The target is a DNA-binding GntR family transcriptional regulator from Streptosporangiaceae, possibly just one domain of it.

Target sequence: MLDRDGPVPLYKQVADLVQRHIDDGDLGPGEAVPSEAELEAGYGIARTTARRVTRELRERGLVHTVHGKGTFVGPAGTRLHRRTTPLYEEIAMEIAGMIRRGALRAGRRIPDEKTLMERYGVARVTVRNSVAFLREQGWVVTAGRRGTYVSPPERWPDPPD

Starting minibinder: MNDELGELWFASQRELRELAEEIAGDDPARRERASRRYHELRNEVHAIIQGRIAELAEEARRQ

Predicted structure:
Amino acid sequence: MLDRDGPVPLYKQVADLVQRHIDDGDLGPGEAVPSEAELEAGYGIARTTARRVTRELRERGLVHTVHGKGTFVGPAGTRLHRRTTPLYEEIAMEIAGMIRRGALRAGRRIPDEKTLMERYGVARVTVRNSVAFLREQGWVVTAGRRGTYVSPPERWPDPPD
Amino acid sequence: MNDELGELWFASQRELRELAEEIAGDDPARRERASRRYHELRNEVHAIIQGRIAELAEEARRQ
Repeated sequence: MLDRDGPVPLYKQVADLVQRHIDDGDLGPGEAVPSEAELEAGYGIARTTARRVTRELRERGLVHTVHGKGTFVGPAGTRLHRRTTPLYEEIAMEIAGMIRRGALRAGRRIPDEKTLMERYGVARVTVRNSVAFLREQGWVVTAGRRGTYVSPPERWPDPPD
Repeated sequence: MNDELGELWFASQRELRELAEEIAGDDPARRERASRRYHELRNEVHAIIQGRIAELAEEARRQ
């Protein structure tokens, strides 16, 4: 673990740990490294030290920073992984995948909120946010108290690039 | 607090990737179990880390 009393600075020790995880495949290209706040929380280091960790990883050529999004494994331009997206958005895209492959058929009701909460192990607000995202994108429509139904295929969004 | 929370974060990322591979697989029962575990684990890790971040932010305001 960290040697807080030794001669090697903490920021280098934490950078070495993160690099080992990258080398071992715990994080792959396009995956987010812990944020500065997460490094602070996870390793008990000051925010300024966490900033130095991120800078050190960049200087080693291991990561790049995307302003407003975080720091990611690999060189600039690397395709970012979906795991950097909000939880409700990931659940929505999983449901959208079910719609696209026909597991949830056009014109049929999607599972209700209670079922989705149990299936994904999340709170009702997360399910509601997922459904709202699906509706916004055109995957589903809500018919008042009758529930939420899969939209006709002509309304489905085109695949992202 | 100890340094183990950072290491637990990395262990969780590895498990999440493994679960994602099962979600992409062909067995409906395994997909359903993996999907539920994936979102539970991600939610649990998020709550733990955000809780610690909130604690540190509050401590900083008192100083």

All structures and effects described here come from computation, and none has been confirmed at the bench.

The first mutant combines A20→S in binder helix 1 with I49→M in helix 2. A20 grazes target R83, and I49 rests against target E38. The mutant is a better predicted binder and becomes the reference. S20 and M49 keep the same partners, while binder L16 picks up target R83. The contacts do not clearly explain the gain or assign it to either swap.

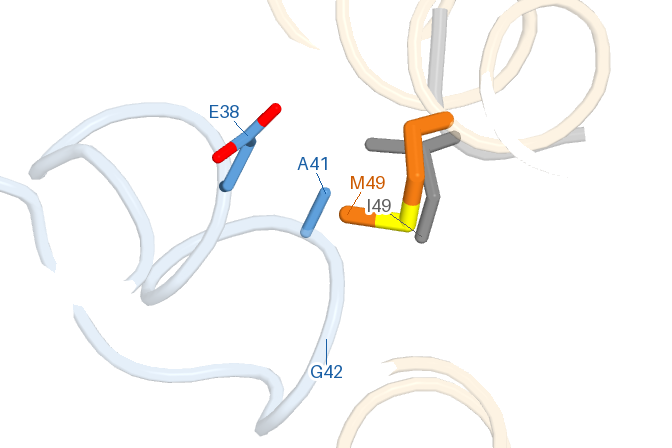
I49→M beside target E38, A41 and G42, with the old side chain in gray, the new one in orange and target residues in blue. The close-ups each come from a single predicted structure, whose polar contacts are dashed; a bond that most other predictions lack is treated as absent in the text.

M49→F changes the same position again, where methionine touches only target E38. The calculation favors it, and F49 enters the reference. The ring reaches target A41 and G42 as well as E38. Their small side chains leave an open patch of helix, which a broad, flat group probably covers better.

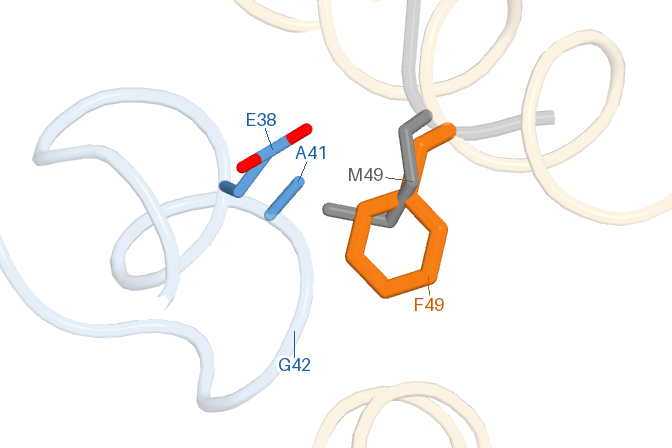
M49→F with target E38, A41 and G42.

D3→Q and Q13→V both lie in helix 1. D3 hydrogen-bonds to the backbone of target M1 and touches Y43, while Q13 lies against target L27 and hydrogen-bonds to R83. Predicted binding is about the same, so the reference stays. Q3 adds a bond to the target L2 backbone, and V13 keeps L27 but gives up R83. The changes may offset each other, or both may be minor.

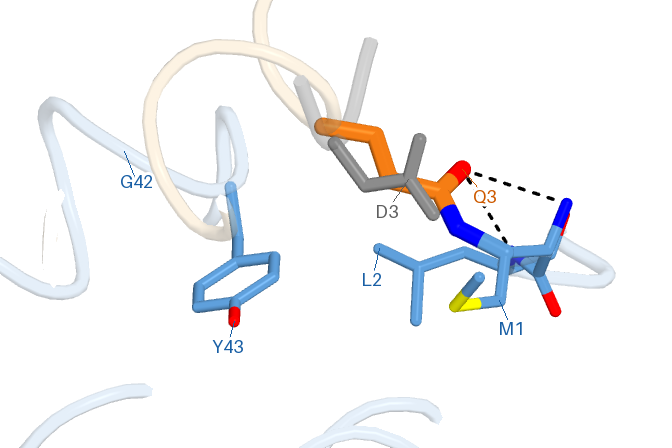
D3→Q with target M1, L2, G42 and Y43.

The next mutant pairs F10→L with R42→K. F10 sits among target V18, H21, L27, P34 and Y43. In helix 2, R42 forms a salt bridge with target E90, touches L87 and hydrogen-bonds to the backbone of R83 and T85. This is a far poorer predicted binder, with no reliable placement on the target. Leucine may underfill the largely nonpolar pocket, and lysine keeps the charge but lacks arginine's spread of hydrogen-bond donors. Either could be responsible.

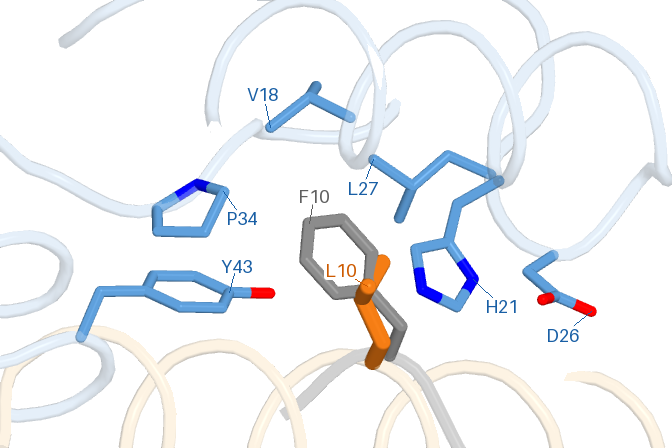
F10→L overlaid on the reference pose, with target V18, H21, D26, L27, P34 and Y43.

S35→A and E40→H alter helix 2, where S35 hydrogen-bonds to target E94 and E40 just brushes target Y120. The calculation is essentially indifferent, and neither swap is kept. A35 only grazes E94, and H40 makes faint contact with target Y120 and G121. The serine's hydrogen bond seems dispensable.

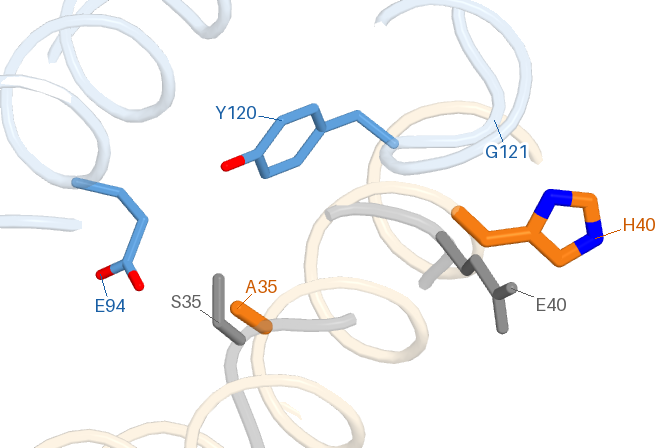
E40→H and S35→A with target E94, Y120 and G121.

G6→V comes with W9→Y in helix 1. The backbone of G6 hydrogen-bonds to target G42 and Y43, and W9 lies on target V33 and P34. The pair is expected to hurt. Y9 keeps those partners and adds others, including bonds to the target A32 and V33 backbone. V6, however, touches G42 and Y43 without the glycine's bonds, and binder E7 loses its bond to target H21. A side chain at position 6 may hold the helix away, though the tyrosine could share the blame.

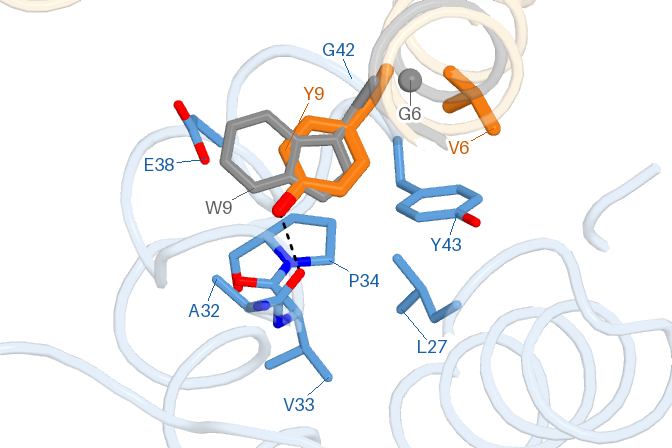
W9→Y and G6→V with target L27, A32, V33, P34, E38, G42 and Y43.

F10→T and L16→A shorten the helix 1 side chains that fill the target pocket around V18 and L27 and lean on target R83, respectively. The calculation strongly disfavors the mutant and finds no dependable pose. Small, polar threonine would leave much of the pocket empty, a plausible cause, although the effect of trimming L16 cannot be separated out.

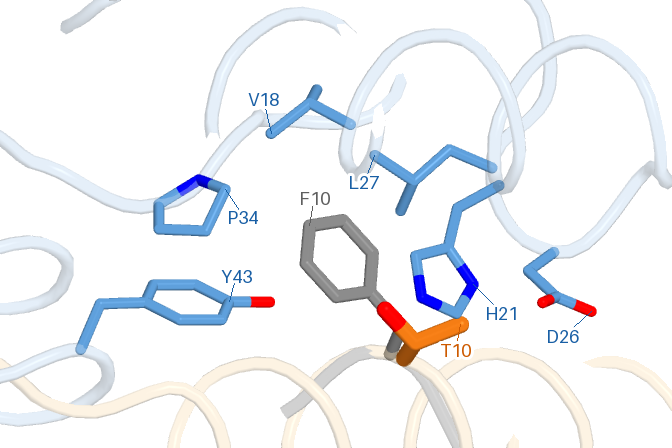
F10→T superimposed on the reference pose, with target V18, H21, D26, L27, P34 and Y43.

Next are E7→P and F49→K. E7 hydrogen-bonds to target H21 and Y43, and F49 covers target E38, A41 and G42. Together they are expected to hurt badly, and the binder's position becomes uncertain. Proline cannot make the glutamate's bonds and tends to distort a helix. Lysine might pair with E38, but would replace a flat nonpolar surface with a flexible, charged one.

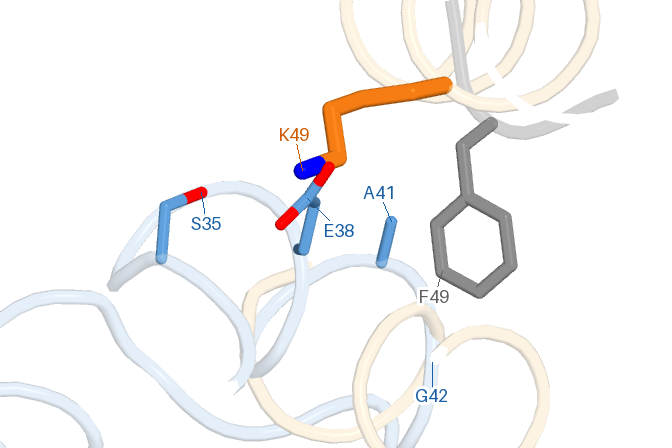
F49→K placed on the reference pose, with target S35, E38, A41 and G42.

F10→L returns, now with R14→P. F10 occupies its pocket beside target H21 and P34, and R14 forms a salt bridge with target D26. The result is a much poorer predicted binder, with no trustworthy pose. Proline removes the charge pair and probably disrupts the middle of helix 1. Every mutant lacking F10 fares this way, which suggests the ring matters, but each also carries another swap.

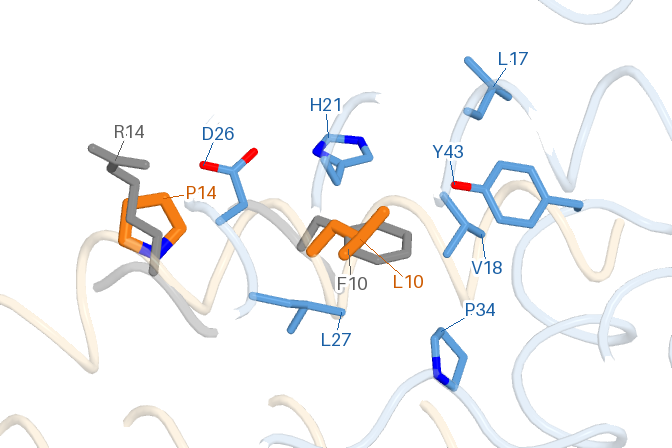
F10→L and R14→P overlaid on the reference pose, with target L17, V18, H21, D26, L27, P34 and Y43.

R36→K changes a helix 2 residue that only skims target E118 and R119. Predicted binding is practically unchanged, and the reference keeps arginine. K36 makes similarly light contacts, extending to target Y120 and G121. At this loosely engaged edge, one long positive side chain seems as good as another.

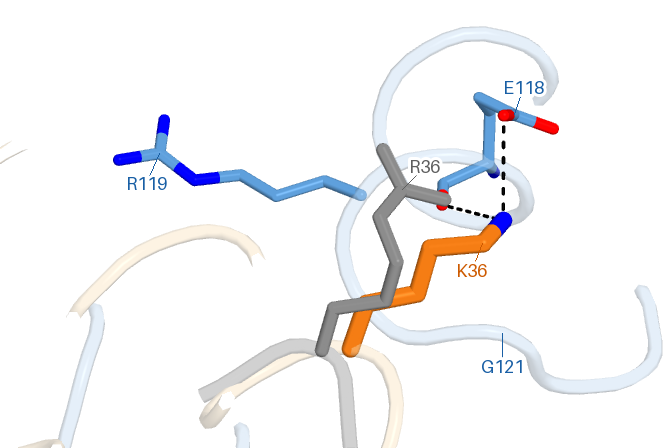
R36→K with target E118, R119 and G121.

Q13→Y is paired with S35→Q. Q13 touches target L27 and hydrogen-bonds to R83, and S35 hydrogen-bonds to target E94. This mutant is disfavored by the calculation. Y13 lies against target L27, E31 and R83 without the hydrogen bond, and Q35 finds no lasting partner. Binder Y38 also loses target R83, and binder H39 loses target I91. Since V13 and A35 each gave up the original bond in neutral mutants, added bulk unsettling helix 2 is the likelier cause.

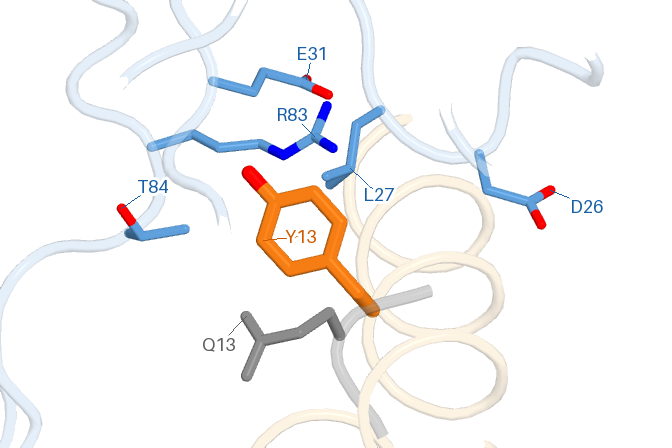
Q13→Y with target D26, L27, E31, R83 and T84.

H39→F and N43→D sit one turn apart on helix 2. H39 touches target I91 and Y120, while N43 lies against target G121 and V122 and hydrogen-bonds to the G121 backbone. The pair is expected to help, and both swaps join the reference. F39 nestles among target L87, E90, I91, E94 and Y120. D43 touches target L87 and V122 and hydrogen-bonds to T126 and the A123 backbone, and binder R36 gains a bond to the target E118 backbone. Phenylalanine plausibly suits the greasy groove better than histidine, and a carboxylate is a good acceptor for backbone NH and hydroxyl groups. Their separate contributions are unknown.

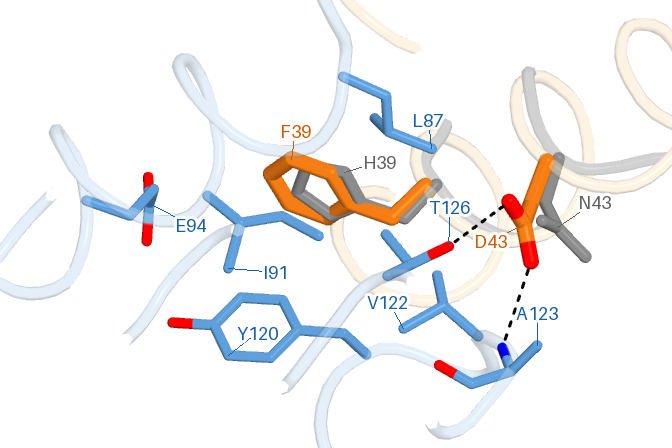
H39→F and N43→D with target L87, I91, E94, Y120, V122, A123 and T126.

G6→W and E15→Q return to helix 1. G6 makes its backbone bonds to target G42 and Y43, whereas E15 has no regular partner. The mutant is a far poorer predicted binder. Q15 stays off the target. W6 spreads over target P34, E38, L39, G42 and Y43 and bonds to the G42 backbone, but binder D3, L5 and E7 lose their respective contacts with target Y43, G42 and H21. The large ring probably wedges the start of the helix away.

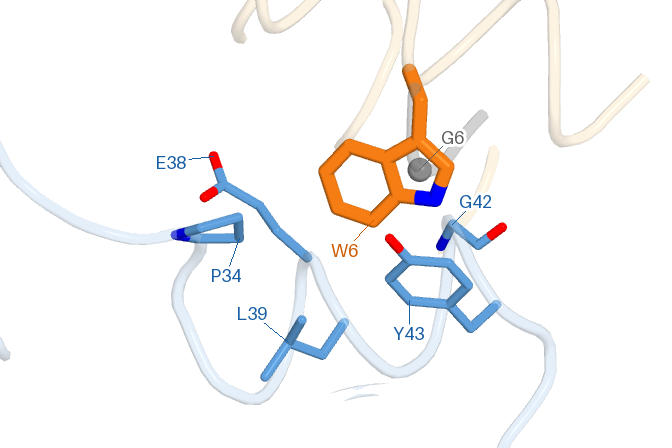
G6→W with target P34, E38, L39, G42 and Y43.

Another mutant joins M1→S to G6→W. Binder M1 is only in glancing contact with target R4, and G6 again lies close against target G42 and Y43. The calculation disfavors it heavily. S1 has no steady partner, W6 sits as before, and the same D3, L5 and E7 contacts disappear. The same losses alongside a different peripheral swap point to tryptophan as the likely cause.

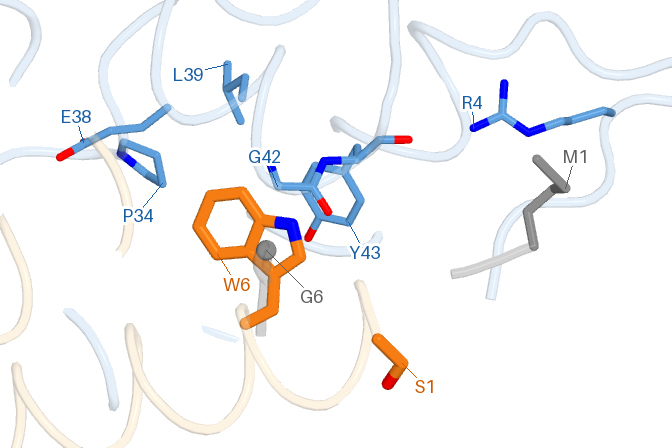
G6→W and M1→S with target R4, P34, E38, L39, G42 and Y43.

G6→R and R14→G replace the glycine bonded to target G42 and Y43 and the arginine paired with target D26. The combination is expected to hurt severely, and no convincing pose emerges. Arginine probably crowds position 6, as valine and tryptophan appear to. Glycine at 14 also removes a salt bridge and may loosen the helix.

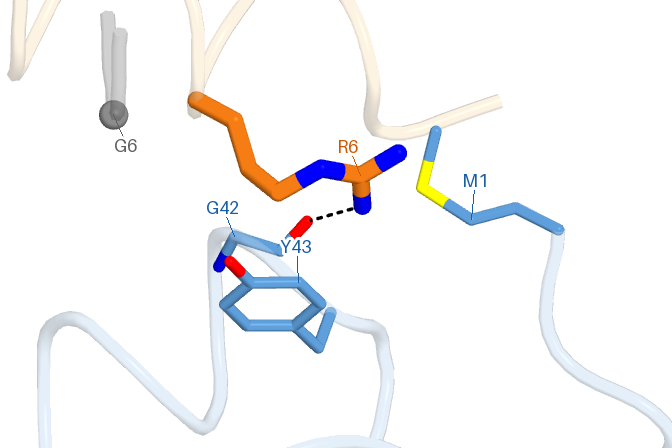
G6→R superimposed on the reference pose, with target M1, G42 and Y43.

R36→I and D43→L put nonpolar side chains on helix 2. R36 now touches target R119 and Y120 and bonds to the E118 backbone. D43 touches target L87 and V122 and bonds to A123 and T126. This is a poorer predicted binder than the reference. I36 loses steady contact, L43 settles against target L87, I91 and Y120 without the hydrogen bonds, and binder Y38 lets go of target E90. The extra nonpolar contact apparently does not repay the lost polar ones, though neither swap is tested alone.

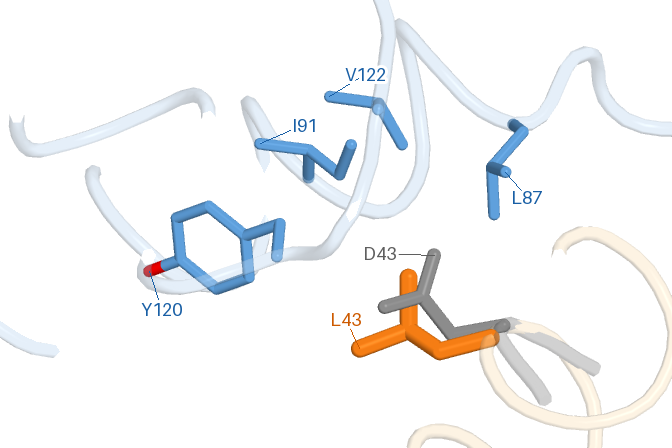
D43→L with target L87, I91, Y120 and V122, with the reference binder overlaid on the mutant's pose.

The best design overall carries A20→S, H39→F, N43→D and I49→F, the latter by way of methionine. It is a far better predicted binder than the starting design, and its interface is modelled with confidence.

Final minibinder: MNDELGELWFASQRELRELSEEIAGDDPARRERASRRYFELRDEVHAIFQGRIAELAEEARRQ

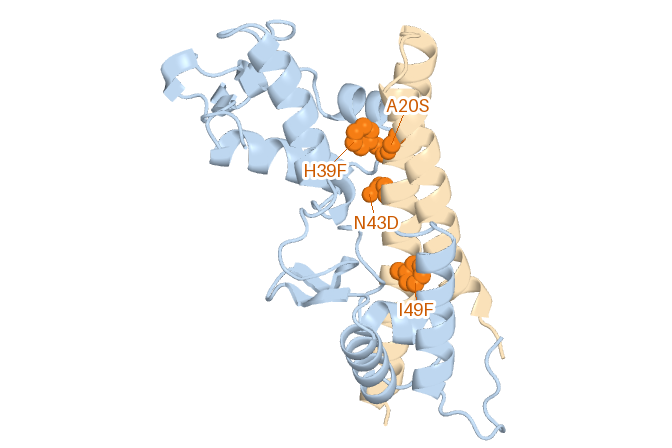
The whole final complex, with the target in pale blue, the binder in pale orange and side chains that differ from the start as orange spheres.

On binder helix 1, the predictions favor glycine at 6, close against target G42 and Y43, and phenylalanine at 10, in the pocket of target V18, H21, L27 and P34. Around them, the best design has W9 on target V33 and P34, E7 bonded to target H21 and Y43, and R14 and R17 paired with target D26 and E31.

On helix 2, they favor phenylalanine at 39 in the target L87, I91 and Y120 groove, together with aspartate at 43 to accept bonds from target A123 and T126. Binder R42 is retained opposite target E90, and an aromatic ring is preferred at 49, beside target E38. Binder positions 3, 13, 35, 36 and 40 tolerate some modest swaps.

The predictions argue against a side chain at 6, a smaller residue at 10, proline within helix 1, added bulk at 13 and 35, and nonpolar replacements at 36 and 43. These cautions all rest on paired swaps, so they are firmest at 6 and 10, where the pattern repeats.